The site on this RidA family protein from Pseudomonadota posed a problem of mixed chemistry. Its helices and loops placed nonpolar groups, including tryptophan, proline and valine, beside acidic, basic and amide side chains. A binder had to cover the nonpolar surface without stranding the polar groups around it.

Target sequence: MSIQTSKEDTTQDVKQDTPPVSVPYAASTRAGDFVFTAGQVPRDAQRQVIGTTIEAQTAAVFDKLRAALAAHDATLAHVVKMQVFLADIADWPRFNVAYAQEMGTLSPVRTTVGASLNGVKVEIDAVAYLAPAGS

Starting binder sequence: QLFTEEQKKRIIENFKEFGEEQPDLLYEIAENPEQDKKFYESALESARILLNGGFSKEEIREIFIPLIKNEEYLKRFEEEFN

Predicted starting complex, target first:
């Protein structure tokens, strides 16, 4: 059985002077009942930052997480683990509120740490579990 | 934006865990004036959002007072949420 990876690349219809930037990895992949996302960052197809605040960047990351999960029939409700990287840990309070707004009542286990992030305030990856039907 | 009771419970728990599990980090933040100011502004904006989302001032003080190590910032915070 081959493992199906998401076919999310950075090639998009762009009306700007710069071409889309491709990356050397898939946005998500499925391994058995699990879906793993790559670290999602708040960048567009030209690698430009989406949003100037931690709230706007968190929302952009969640949009990308939803798309990466949906490529393998998963939603945020299937997520069992989140890993969050903040460029500045001082953003943690505003991040936590924005995260709660995105997750609603969902409460996967979460790790949040400070890390060097190149020009973005937040990066998130996720692990989802899709229980097989009838198993 | 109104938070459900379950969201409120989770938000309170997450903030408590942050403050209780990383006390050295909070003091390290407080020792750097630029980072301390940014953290305080982040906490203050969060508190205002939570208040508008249906948290009481008592809940707001319980969440954030333990996180604010700078005495001048704590005074400002308490004046707004008293």

The starting design, an 82-residue minibinder, met the target mainly through its first and third helices. A script chose the mutations, and each variant was built on and compared with the baseline, the best design up to that point. All structures and outcomes here came from computer prediction, not from experiment.

The first variant carried L50T, in the binder's third helix, where leucine had packed against the target's Val97. The modelled interface improved. Threonine only grazed Val97, and the binder's Gln1 lost its hydrogen bond to the target's Gln101, so the contacts did not explain the gain. L50T entered the baseline.

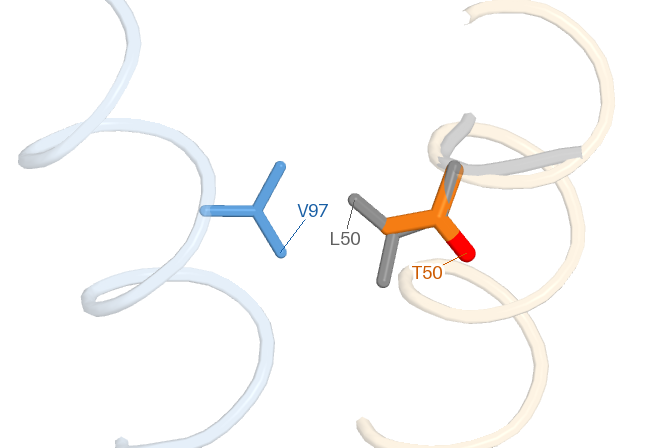
L50T beside the target's Val97, with the old side chain in gray, the new one in orange and target residues in blue. Here and below, any dashes link polar atoms that lie close in one sampled model; the text goes by what most predictions agree on, which may be fewer bonds.

S42M replaced a third-helix serine that lay against the target's Pro93 and Arg94 and hydrogen-bonded to the backbone of Ala90 and Arg94. The mutation was computed to be strongly unfavorable. No reliable binding arrangement emerged, and the serine stayed. Methionine has no hydroxyl and probably needed more room than this close approach allowed.

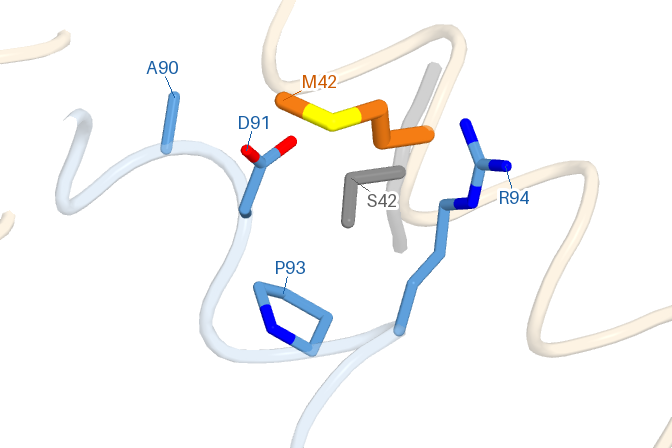
S42M superimposed on the earlier design's pose, with the target's Ala90, Asp91, Pro93 and Arg94.

One residue along, A43Y changed an alanine whose methyl group rested on the target's Pro93. Predicted binding was greatly reduced, and the variant was dropped. The binder could not be placed with confidence, perhaps because a broad, rigid ring did not fit between the helix and the proline.

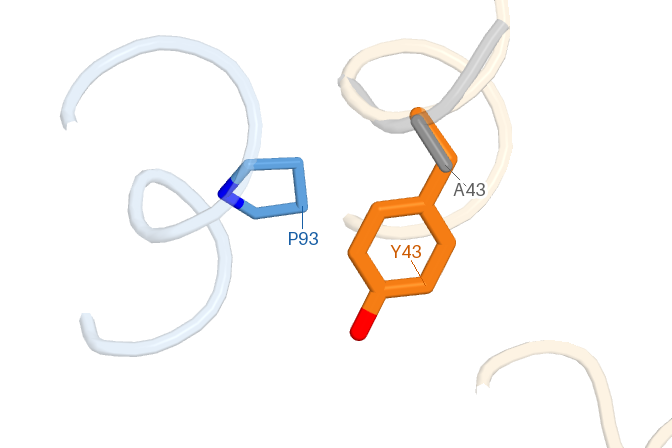
A43Y overlaid on the earlier design's pose, next to the target's Pro93.

N14Q/A43S combined a mutation at that alanine with one in the first helix, where Asn14 had made only marginal contact with the target's Trp92, Asn96 and Arg110. The pair was expected to enhance affinity and was carried forward. Gln14 hydrogen-bonded to Arg110, while Ser43 merely brushed Pro93. The extra methylene plausibly brought the amide within reach of a partner, although neither mutation was tested alone.

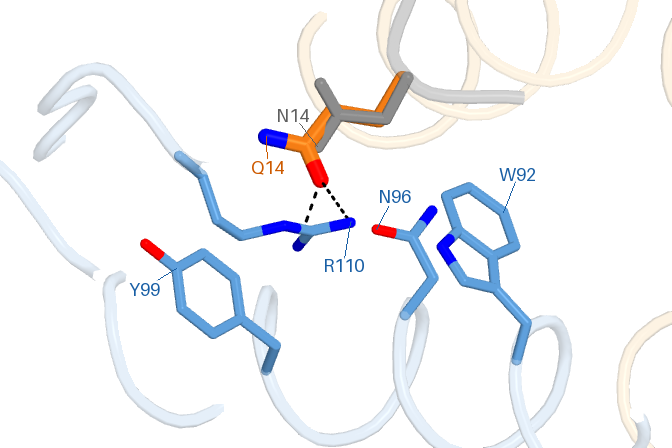
N14Q among the target's Trp92, Asn96, Tyr99 and Arg110.

Q7N/S42F shortened the binder's Gln7, which touched the target's Gly104 and hydrogen-bonded to the backbone of Ala100, and also replaced Ser42, with its bonds to the target backbone. The modelled interface deteriorated sharply, and neither mutation was kept. No dependable pose was found. The earlier methionine result cast suspicion on the bulky phenylalanine, but the effect of Q7N could not be separated.

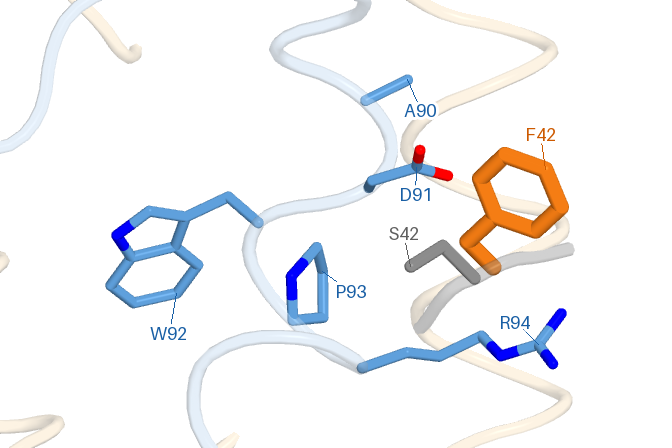
S42F near the target's Ala90, Asp91, Trp92, Pro93 and Arg94.

K38N removed a third-helix lysine that packed against the target's Asp88 and Ala90 and formed a salt bridge with Asp88. Predicted binding was reduced, so the lysine remained. Asparagine scarcely reached either residue. Being shorter and neutral, it likely gave up both the packing and the attraction to the carboxylate.

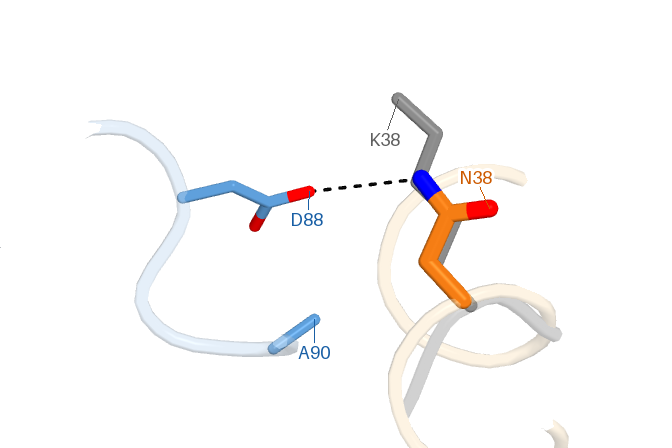
K38N opposite the target's Asp88 and Ala90.

Farther along that helix, I49T altered an isoleucine that only skimmed the target's Glu55 and Val97. This was computed to be favorable and joined the baseline. Thr49 packed against Val97. Its methyl group may have suited the valine while its hydroxyl was more compatible with the polar surroundings.

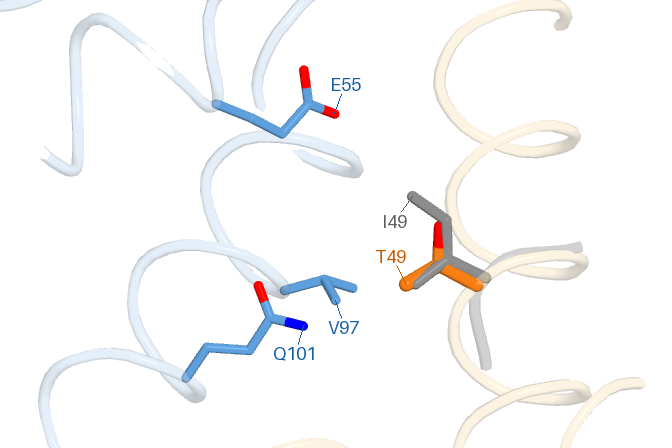
I49T with the target's Glu55, Val97 and Gln101.

T4S/R10I changed the binder's Thr4, a loop residue in faint contact with the target's Thr105, and Arg10, which lay against the target's Ser107 from the first helix. The modelled interface improved, and both mutations were retained. Ser4 remained peripheral, Ile10 packed on Thr105 as well as Ser107, and the binder's Gln14 gained a hydrogen bond to the target's Asn96. A compact hydrocarbon may have fitted this loop better than a long cation, though the credit belonged to the pair.

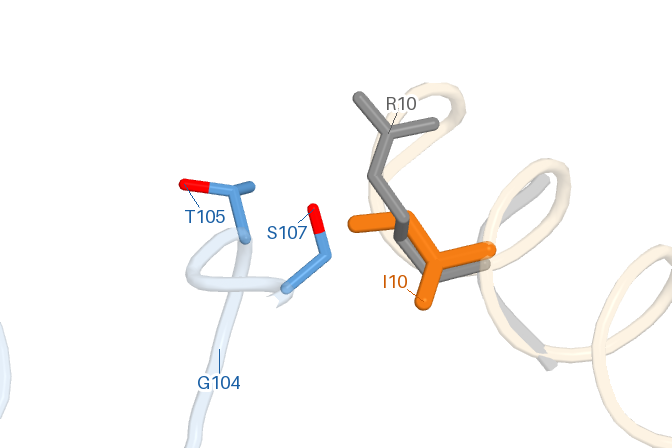
R10I against the target's Gly104, Thr105 and Ser107.

F18Y added a hydroxyl to a first-helix phenylalanine that packed against the target's Trp92. It was expected to reduce affinity and was not adopted. Tyrosine still rested on Trp92, so no lost contact accounted for the result. One possibility was that the hydroxyl became partly shielded from water without finding a partner.

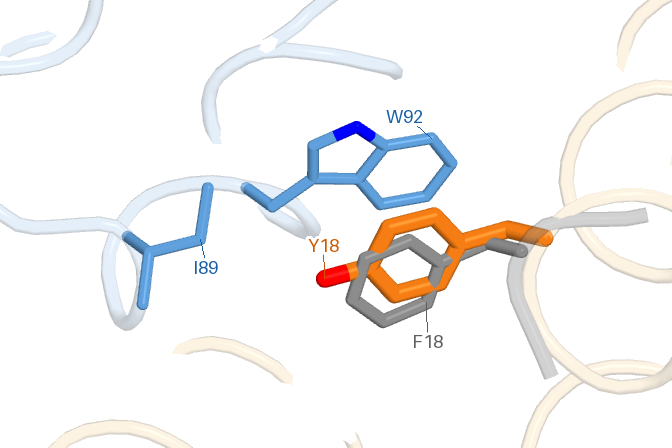
F18Y beside the target's Ile89 and Trp92.

T50L reversed the first mutation, at a threonine that by now packed against the target's Val97. Predicted binding improved, and leucine returned to the baseline. It also packed on Val97, and the binder's Gln7 gained contact with the target's Thr105. Since the opposite exchange had helped earlier, the preference may have depended on the intervening mutations, perhaps the adjacent I49T. The contacts did not settle the matter.

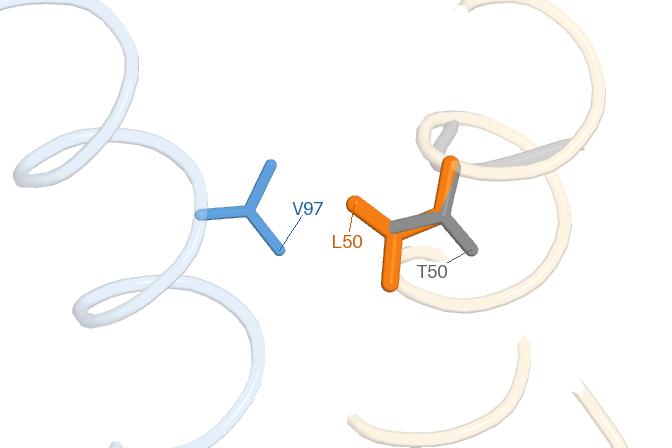
T50L next to the target's Val97.

Q14F put an aromatic ring in place of the binder glutamine that lay against the target's Asn96 and hydrogen-bonded to it. The change was computed to be highly unfavorable, and glutamine stayed. Phe14 packed on the target's Tyr99 and Ala100 instead, while the binder's Gln7 lost contact with Thr105 and its Ile10 with Ser107. The new packing apparently could not repay the missing hydrogen bond and the loosening of the first helix from the target loop.

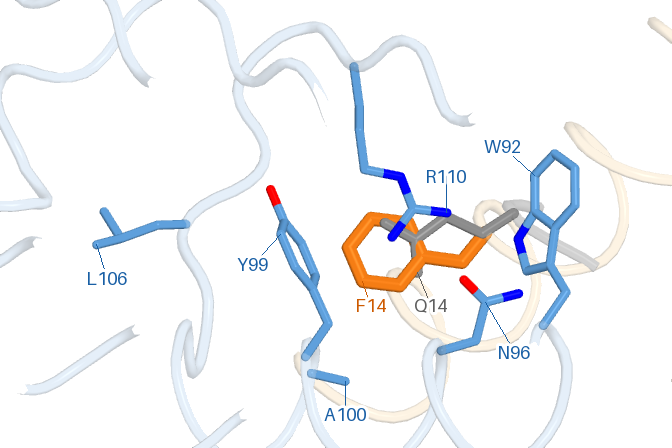
Q14F among the target's Trp92, Asn96, Tyr99, Ala100 and Arg110.

S42I introduced a branched hydrocarbon at the serine that bonded to the backbone of the target's Ala90 and Arg94. The modelled interface deteriorated greatly, and the variant was set aside. Isoleucine touched the target's Asp91, Pro93 and Arg94 but made no hydrogen bond. In addition, the binder's Ser46 lost its bond to the Pro93 backbone, and its Thr49 left Val97. A larger nonpolar group probably held the helix away from the target, which would also fit the methionine and phenylalanine variants.

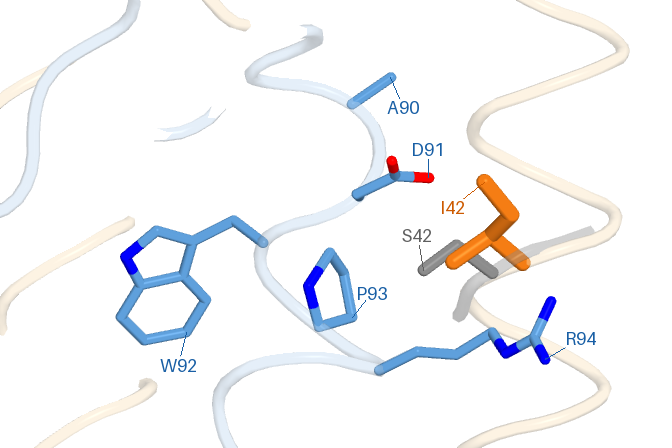
S42I with the target's Ala90, Asp91, Trp92, Pro93 and Arg94.

E21D shortened a glutamate in the binder's first helix that had no lasting contact with the target. Predicted binding was essentially unchanged, and the baseline stood. Aspartate found no partner either, as might be expected of a charge-preserving exchange away from the interface.

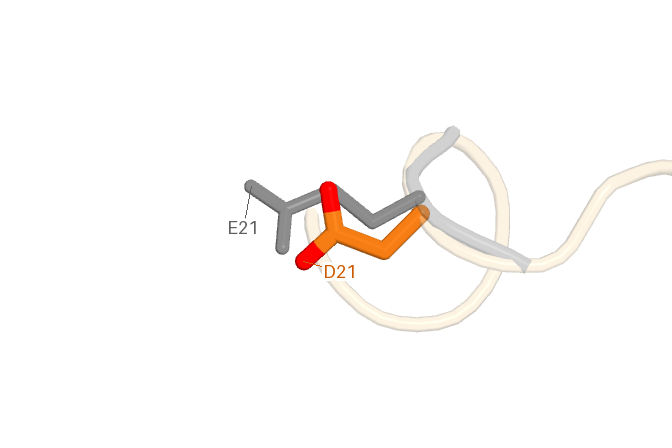
E21D, with no target residue near enough to be drawn.

S43M lengthened the binder serine that lightly touched the target's Pro93. The mutation was computed to be roughly neutral and was not kept. Methionine packed on the proline without any evident benefit. Its flexible chain could presumably bend into a space that had not accepted tyrosine, suggesting that shape mattered here more than length.

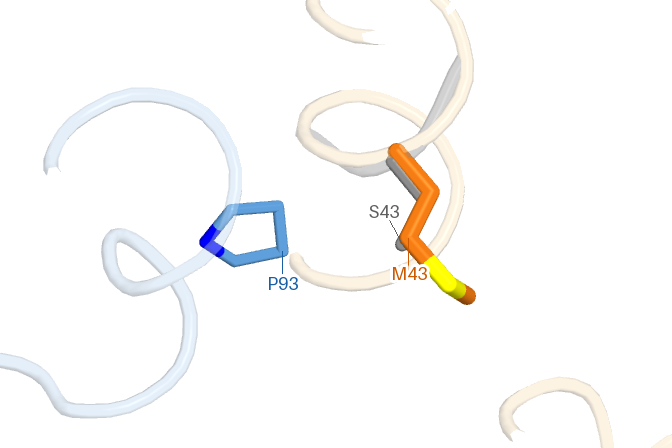
S43M beside the target's Pro93.

Q35K replaced a third-helix glutamine that hydrogen-bonded to the target's Asp88. The modelled interface fared about the same, so glutamine was retained. Lysine made only glancing contact with Asp88 and Ala90 and formed no salt bridge. Either the hydrogen bond contributed little, or a loose attraction between the charges made up for it.

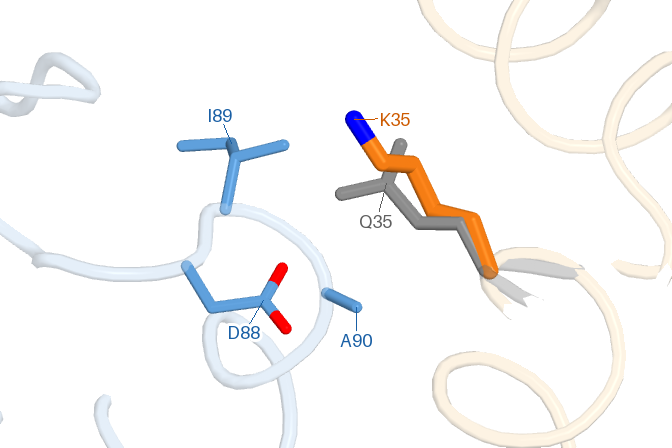
Q35K near the target's Asp88, Ile89 and Ala90.

I11T/E45K changed the binder's Ile11, which packed on the target's Ala100, and Glu45, which lay along the target's Arg94. The pair was expected to reduce affinity severely and was discarded. Thr11 hardly touched Asn96 or Ala100, and Lys45 still packed on Arg94 but brought positive charge close to it. The binder's Gln14 also lost its hydrogen bond and packing with Asn96, and its Gln35 lost the bond to Asp88. Poorer nonpolar packing, charge repulsion or both could have been responsible.

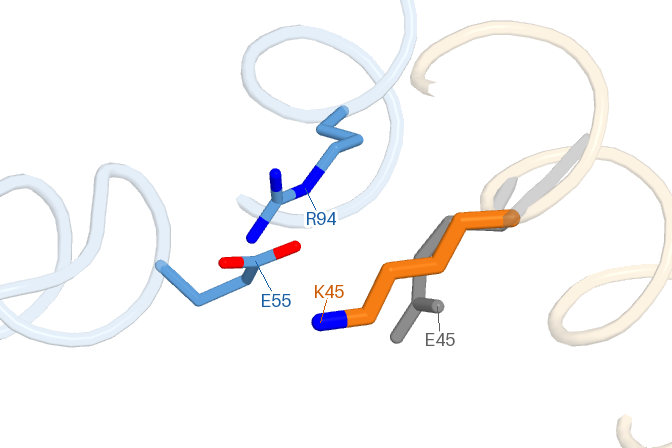
E45K with the target's Glu55 and Arg94.

E45A cut the same glutamate, lying against the target's Arg94, back to a methyl group. Predicted binding held about level, and Glu45 stayed in the baseline. Alanine still packed on Arg94, which implied that the negative charge was dispensable. This did not reveal whether a positive charge alone would have been tolerated.

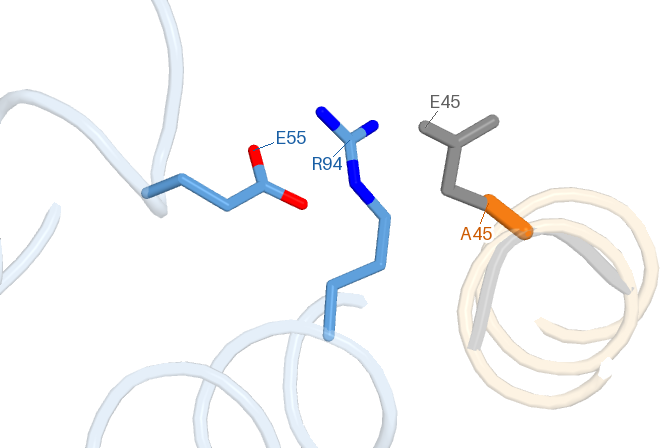
E45A facing the target's Glu55 and Arg94.

L50Y exchanged the binder leucine resting on the target's Val97 for an aromatic residue. It was computed to be very unfavorable and was rejected. The binder shifted, leaving Tyr50 in only slight contact with the target's Arg94. The binder's Ile10, Ile11 and Gln14 moved onto Val97, while its Phe3, Glu6 and Gln7 lost their respective contacts with Gln101, Thr105 and Gly104. The ring seemed too large for a position that had accommodated leucine and threonine.

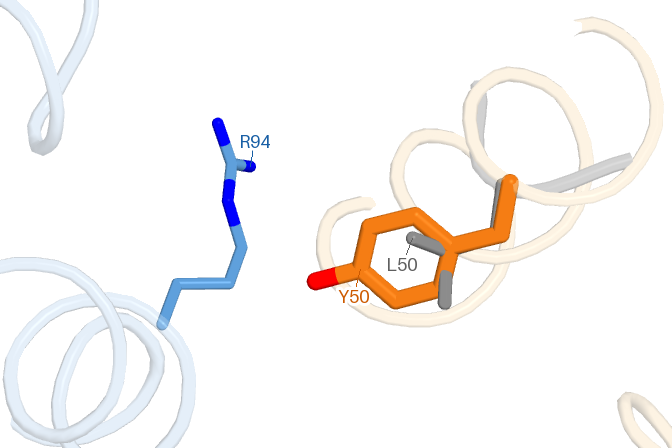
L50Y with the old binder superimposed on the new pose, showing the target's Arg94.

E45Y placed tyrosine at the binder glutamate that lay alongside the target's Arg94. The modelled interface neither improved nor deteriorated appreciably, and the baseline was left as it was. Tyrosine packed on Arg94, as glutamate and alanine had. The position probably had enough open space around it to accept side chains of very different sizes.

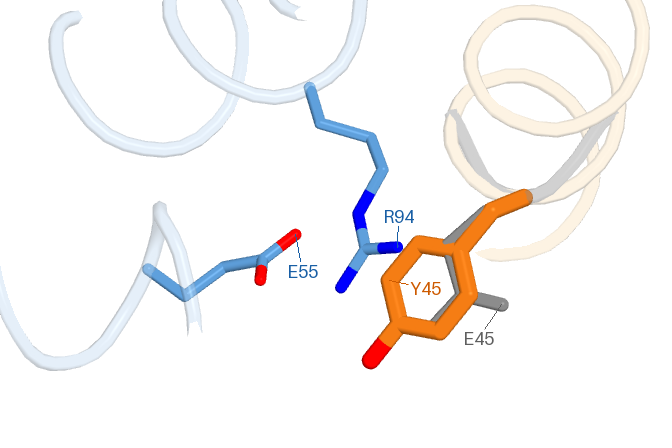
E45Y near the target's Glu55 and Arg94.

The best design overall was the baseline reached with T50L. It differed from the start by T4S/R10I/N14Q/A43S/I49T, with Leu50 restored. Its interface was modelled with confidence, and its predicted binding was far better than that of the starting design.

Final binder sequence: QLFSEEQKKIIIEQFKEFGEEQPDLLYEIAENPEQDKKFYESSLESARTLLNGGFSKEEIREIFIPLIKNEEYLKRFEEEFN

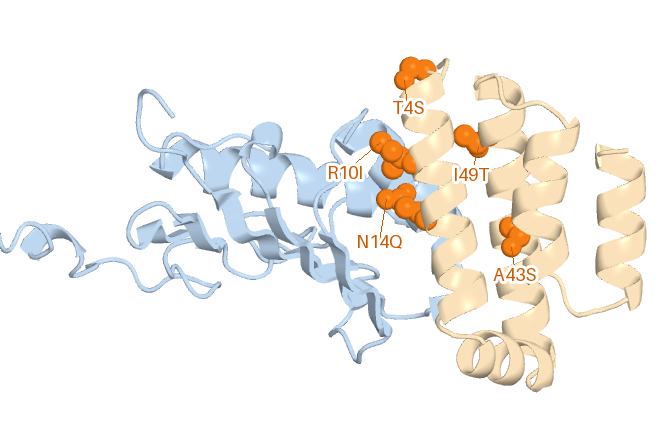
The whole final complex, with the target in pale blue, the binder in pale orange and the side chains that differ from the start as orange spheres.

The predictions favored a third helix held close to the target's Ala90, Pro93 and Arg94 by small hydroxyl side chains. The binder's Ser42 and Ser46 hydrogen-bonded to the backbone there, and every variant with a larger nonpolar residue at 42 fared much worse. They also favored a long cation at binder position 38 for the target's Asp88, and threonine at 49 with leucine at 50 for Val97.

On the first helix, the models preferred glutamine at 14, able to reach the target's Asn96, and phenylalanine at 18 against Trp92. Isoleucines at 10 and 11 covered the target's Thr105, Ser107 and Ala100, although they were examined only in paired mutations. The binder's Phe15 and Phe39 packed around Pro93 but were never varied.

Binder positions 21, 35 and 45 tolerated the single mutations tried. The predictions argued against bulk at 42, aromatic rings at 14, 43 and 50, a ring hydroxyl at 18 and loss of the lysine at 38. Less certainly, they argued against a smaller polar residue at 11 or a positive charge at 45, beside the target's Arg94.